# Designing a minibinder for a NUDIX domain protein

The target is a NUDIX domain-containing protein from Bacillota.

Target sequence: MNNLIRIGVGALVQDDCNRILLVKHGYRSYWYDRWILPGGMLEPGETLVDCAKREVFEETGLEVVIGPHLITFERIVKTETGVILHVVYVDFWARAIGGILAPGDDVGEAMWAKVEELSKLWPAIHEDTQIILRAANLLPLMHGDRDGDR

Starting binder sequence: SLIEKMQEILDGMDDDNEIVEDQLEDIVDDLKDNLDDNDKLEDIMFDLYQMYDMYMRRAEDSEDDEDEREILLENARFVLEVAEELYDYYDENN

The two are predicted to dock like this:
Amino acid sequence: MNNLIRIGVGALVQDDCNRILLVKHGYRSYWYDRWILPGGMLEPGETLVDCAKREVFEETGLEVVIGPHLITFERIVKTETGVILHVVYVDFWARAIGGILAPGDDVGEAMWAKVEELSKLWPAIHEDTQIILRAANLLPLMHGDRDGDR
Amino acid sequence: SLIEKMQEILDGMDDDNEIVEDQLEDIVDDLKDNLDDNDKLEDIMFDLYQMYDMYMRRAEDSEDDEDEREILLENARFVLEVAEELYDYYDENN
């Protein structure tokens, strides 16, 4: 039985070309084989903003400015023995300001994804990342417009 | 010992579960060098419980493919067995 509450911090990183930053973790990860936002677990002694900056840099090599709060949500898993997982996820808007995109050790791929192509990518985006993208209203094209149709 | 118990769990796995077997072997290898590091043990337990949740959620999403669903549920079971052995070891030493 695990009673620890962990805080996951992520960033919806945008550039000047209407793209968002996505990463795909390797096969050892909870996130295996799905696109997610860069992020990771809060460490003792750091702020949420510093955590978001650190995780984006570690996973992608990019430097960012962290903007306003976007969403907070929870993942709680129970078995018959009690709560085995309790994570609070905090995500921010962010913008890239420097660095060269290079995936970290546990990140198998990283890419800039065009917002207009997110509807096509949607089945490959992790369910928890989908929650964040919906909160950001980044999928207005899903209701009638298609990225590949003129 | 903890490692021996975990090896027994891994030895019970079928060839159908090769990916999760590789995942768990890597975790057991990390443990061998870190059995006296409580912070590391806590991180590994967290990773295992996350992995269990991943396999359970993917099994729920595989309603159209009963064979795949059963493999994913079996993966989740093995991950949970390993996680509970680590928890018992951690609890006995803290």

Nothing here was measured in a lab: every structure and every outcome is computed.

## The target's strands and its R28 loop

Does Y49S, in the binder's third helix, do anything to predicted binding? Yes, it weakens it greatly. Y49 rests against the target's strand residues I84 and L85. Serine still reaches both, but the binder shifts, and its D26 and Q50 stop packing against target R28 and L85, respectively. The large ring probably seats the helix on this hydrophobic patch in a way serine cannot.

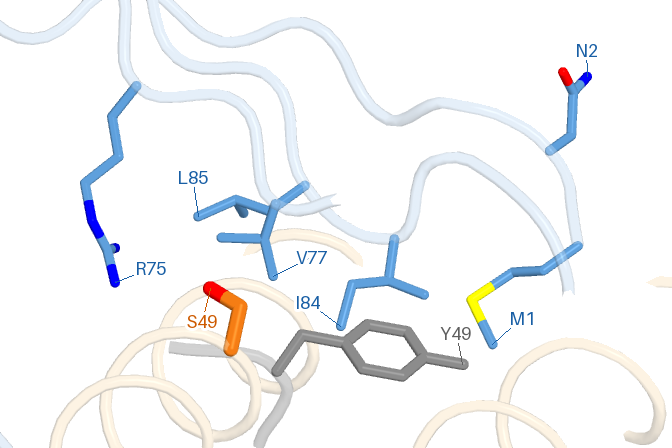
Y49S near target R75, V77, I84 and L85, with the old side chain gray, the new one orange and target residues blue. The close-ups each come from a single predicted structure, whose polar contacts are dashed; some don't hold up in repeat predictions, and the text doesn't count them.

Judge the variant with D26L, Q50D and R58Q: does predicted binding drop? No, it holds about steady. Binder position 26, in the second helix, gives up a salt bridge to target R28, and position 58, in the third, lets go of target Y32. Position 50 trades its hydrogen bond with target Y89 for one with the Y30 backbone and a salt bridge to R75. Gains may offset losses in the shifted pose. The starting design remains the parent, the best design so far.

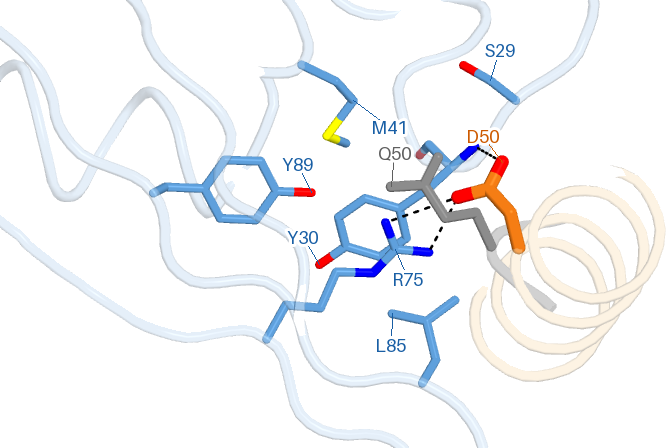
Q50D with target Y30, R75, L85 and Y89.

Is Q23D, in the second helix, predicted to harm or help the complex? Neither; it is roughly neutral. Q23 hydrogen-bonds to the backbone of target Y27, whereas aspartate forms a salt bridge with neighboring R28. Meanwhile, binder R57 loses its bridge to target D128. The loop seems to accept either polar partner, and the change is not kept.

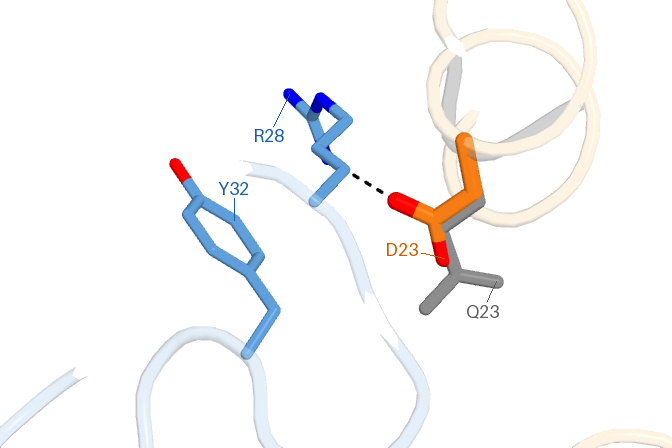
Q23D with target R28 and Y32, the old binder laid onto the new pose.

## The binder's first and fourth helices

Is predicted binding preserved, improved or reduced following E84W? Reduced, and sharply. Binder E84, in the fourth helix, has no lasting contact with the target, yet with tryptophan there the complex cannot be modelled reliably. No lost contact explains this, though the bulky ring might disturb the binder's fold or its approach.

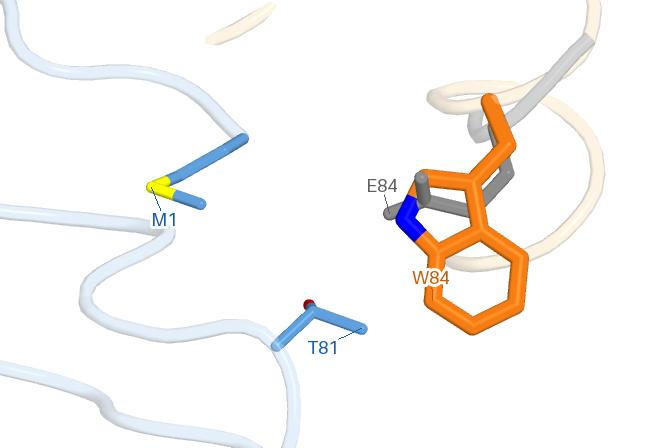
E84W with target M1 and T81, the variant laid onto the earlier design's pose.

Do E8Y, G12F and Y87N together leave predicted binding intact? Yes, and they improve it. Binder positions 8 and 12, in the first helix, stay clear of the target. In the fourth helix, N87 keeps the tyrosine's hydrogen bond to the backbone of target M1 but no longer packs against that residue. The contacts do not explain the gain. Replacing glycine could steady the first helix, but no single change can take the credit. This variant becomes the parent.

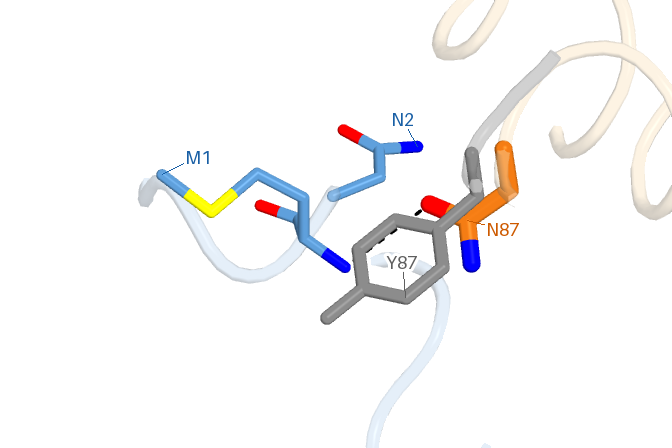
Y87N beside target M1 and N2.

Does D11Q, in the first helix, affect predicted binding at all? Yes, it weakens it. Neither side chain engages the target, but elsewhere binder D53 loses its salt bridge to target R75, and binder Q23 leaves target R28. The effect appears indirect, perhaps arising from the loss of a negative charge.

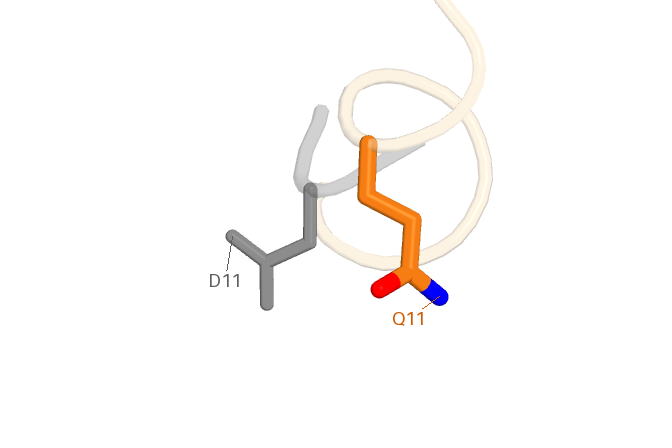
D11Q, with no target residue close enough to be drawn.

## The binder's second and third helices

Judge the variant with D30E, Y52D and R57D: does predicted binding drop? Yes, steeply, and no dependable pose emerges. In the parent, binder D30 in the second helix has no regular partner. In the third, Y52 lies against target I84, and R57 forms salt bridges with target E127 and D128. Aspartates would plausibly strip away the hydrophobic contact and turn the attraction into repulsion, though their effects cannot be separated.

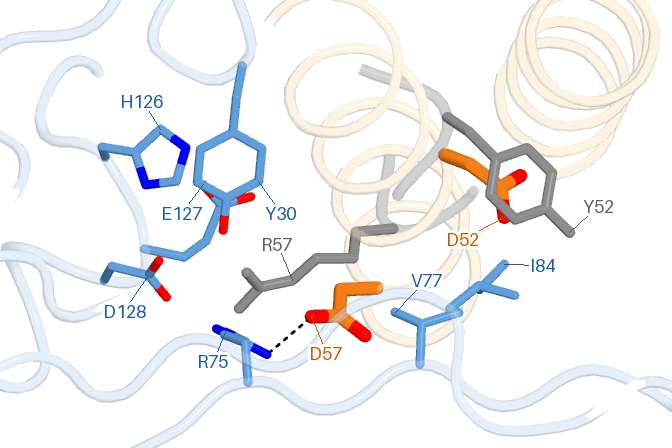
R57D and Y52D with target R75, I84, E127 and D128.

Is the combination of D30S, E42R and R58I expected to harm or help the complex? It is very harmful, again leaving the binder's placement uncertain. In the parent, the backbone of binder E42, in the third helix, hydrogen-bonds to target R6, so an arginine there could bring two positive charges together. Binder R58 bonds to the backbone of target Y32, which an isoleucine side chain cannot do. Since an earlier variant tolerates losing that bond, charge repulsion is a reasonable but unproven suspect.

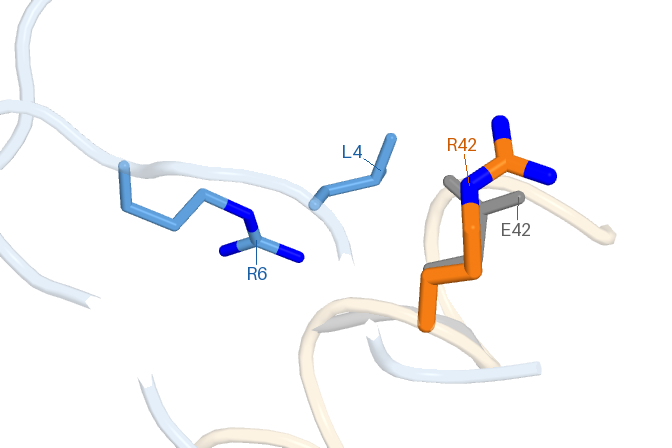
E42R with target L4 and R6, the variant laid onto the earlier design's pose.

Is predicted binding preserved, improved or reduced after Q50W, R57Y and R58L? Reduced. Binder W50 spreads across target Y30, W31, R75, L85, V87 and Y89, but lacks the glutamine's hydrogen bond to Y89. Binder Y57 exchanges its salt bridges for packing against target R34, H126 and E127 and a bond to the E127 backbone. Binder L58 loses the bond to target Y32 and only grazes R34. The extra packing apparently fails to repay the lost polar pairings.

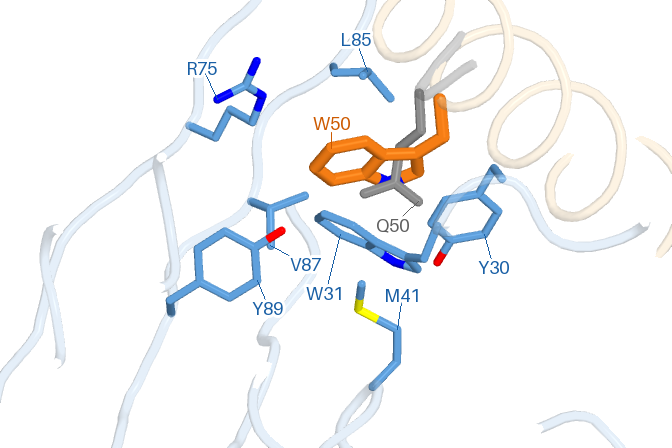
Q50W among target Y30, W31, R75, L85, V87 and Y89.

Do D47L, D53S and R57L, all in the third helix, leave predicted binding intact? No, they impair it severely. Binder L47 finds target Y27, where aspartate had no stable partner. However, binder S53 cannot keep the salt bridge to target R75, nor L57 those to E127 and D128. Both now touch target Y30 as the binder shifts. These charge pairs probably help hold the helix in register.

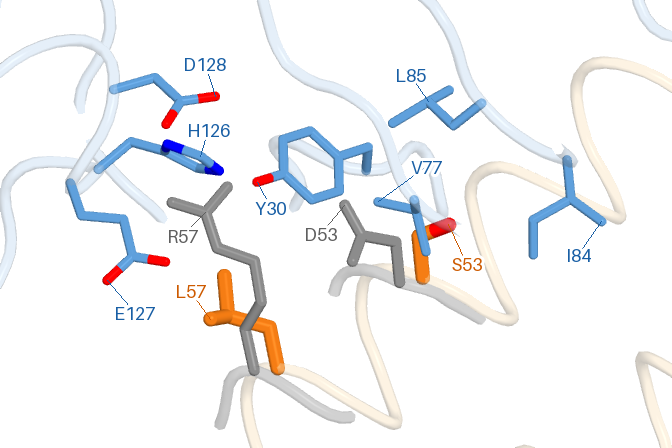
D53S and R57L with target Y30, V77, E127 and D128.

Does combining D22M, Q50W and R57Y alter predicted binding? Yes, it weakens it greatly. Binder M22, in the second helix, leans on target Y27 just as aspartate does. Binder W50 again packs widely without bonding to target Y89, while Y57 merely rests against target E127. Both variants with Q50W and R57Y fall behind the parent, which casts suspicion on the pair without singling out either change.

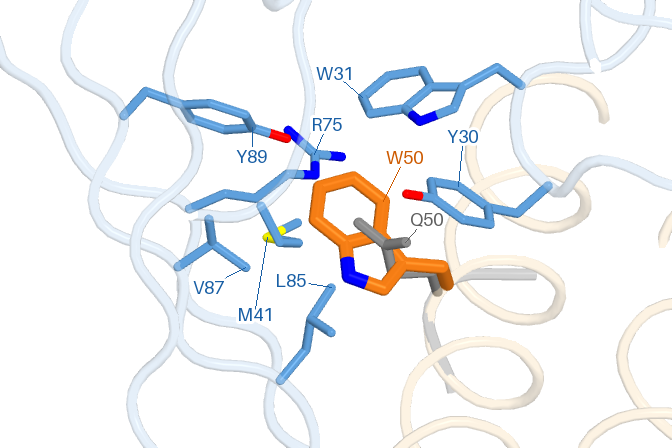
Q50W with target Y30, W31, M41, R75, L85 and Y89.

Judge D30E alone: does predicted binding drop? No, it stays about level. The longer acid keeps the charge and still has no regular target contact, although binder Q23 slips off target R28. This suggests that Y52D, R57D or both cause the earlier collapse. The parent is unchanged.

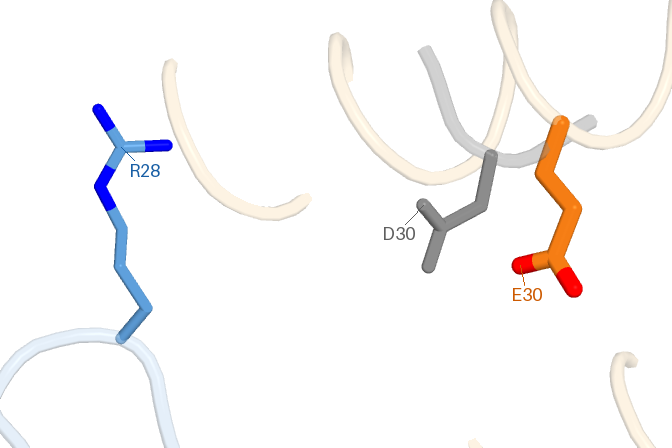
D30E near target R28.

Is D43N predicted to be harmful or helpful? Harmful. Binder D43, in the third helix, forms a salt bridge with R6 on a target strand. Asparagine has nearly the same shape and still hydrogen-bonds to R6, but carries no charge. A few other contacts rearrange too, yet this close substitution suggests that the negative charge itself matters.

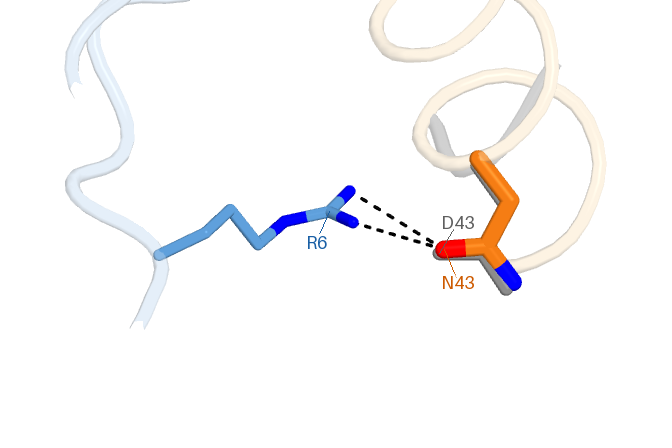
D43N beside target R6.

## Positions away from the contact surface

Is predicted binding preserved, improved or reduced following Q7L? Improved. Neither glutamine nor leucine at this first-helix position engages the target, and the one added contact is binder N87 packing against target M1. Leucine favors helices and may firm up the binder, but the contacts say little about the cause. Q7L is carried into the new parent.

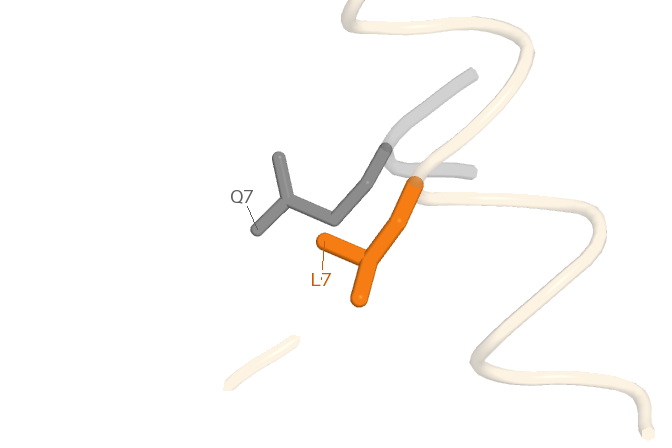
Q7L, with no target residue near enough to be shown.

Does L72Y, in the fourth helix, leave predicted binding intact? No, it impairs it. Neither residue contacts the target. Still, binder D22 and Q23 release target Y27, and binder D53 loses its bridge to target R75, while binder D47 gains contacts with target S29 and Y30. The larger ring may alter how the binder's helices sit together.

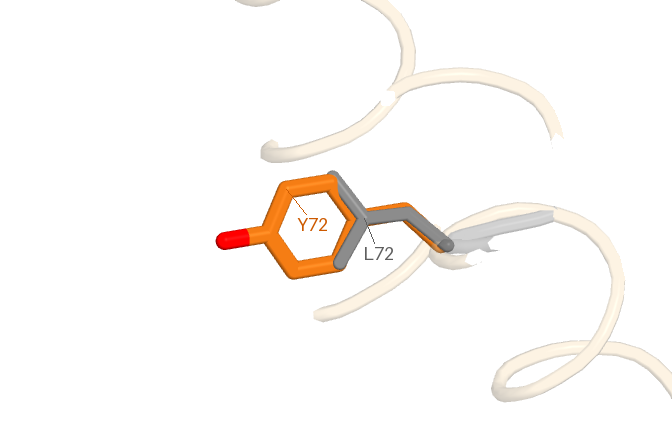
L72Y, with the old binder laid onto the new pose and no target residue close enough to be drawn.

Do D11Q, L31I and K40E do anything to predicted binding? Yes, they weaken it. These positions, in the first, second and third helices, stay off the target before and after. Binder R58 gains a salt bridge to target E127, but binder I19 leaves target Y32, and binder D22 and Q23 leave target Y27. D11Q is unfavorable alone on the previous parent and may contribute, while the other two changes are never tested separately.

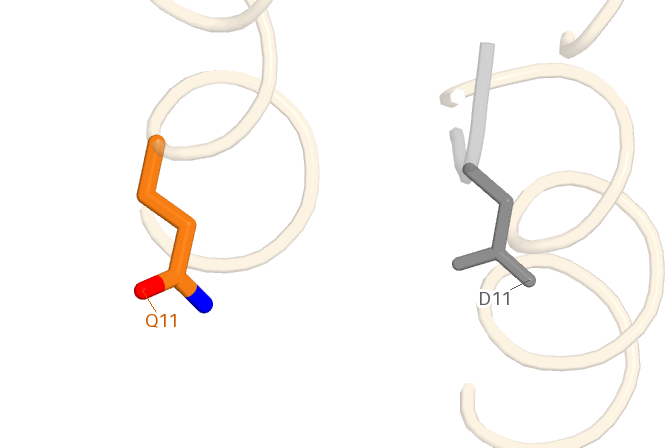
D11Q, with the old binder laid onto the new pose and no target residue within drawing range.

## What the target wants from a binder

The best design carries Q7L, E8Y, G12F and Y87N. It is predicted to bind far better than the starting design, with a confidently modelled interface.

Final binder sequence: SLIEKMLYILDFMDDDNEIVEDQLEDIVDDLKDNLDDNDKLEDIMFDLYQMYDMYMRRAEDSEDDEDEREILLENARFVLEVAEELNDYYDENN

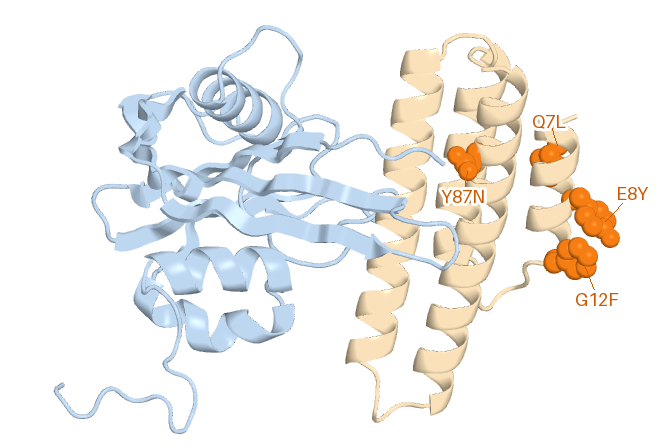
The whole final complex, with the target pale blue, the binder pale orange and side chains that differ from the start as orange spheres.

The predictions favor a third helix that lays large side chains on the target's hydrophobic strands. Binder Y49 and Y52 cover target I84, while binder F46 sits against target M41, L85 and V87. Of these, only Y49 is changed alone, and serine is a poor substitute.

Around that patch, the predictions favor complementary charges: binder D43 for target R6, D53 for R75, and R57 for E127 and D128. The evidence is cleanest for D43, since the other two are changed only in combinations. Binder Q50 offers a hydrogen bond to target Y89. Binder D22, Q23, D26 and R58 hold the target loop from Y27 to Y32, where some substitution seems tolerable, and binder N87 and D91 bond to the backbone at the target's N-terminus.

The predictions argue against shrinking binder Y49, neutralizing D43 or trading salt bridges for bulk, and more tentatively against placing a positive charge beside target R6. Positions off the interface matter too: the models favor the first helix bearing L7, Y8 and F12, and disfavor D11Q, L72Y and E84W.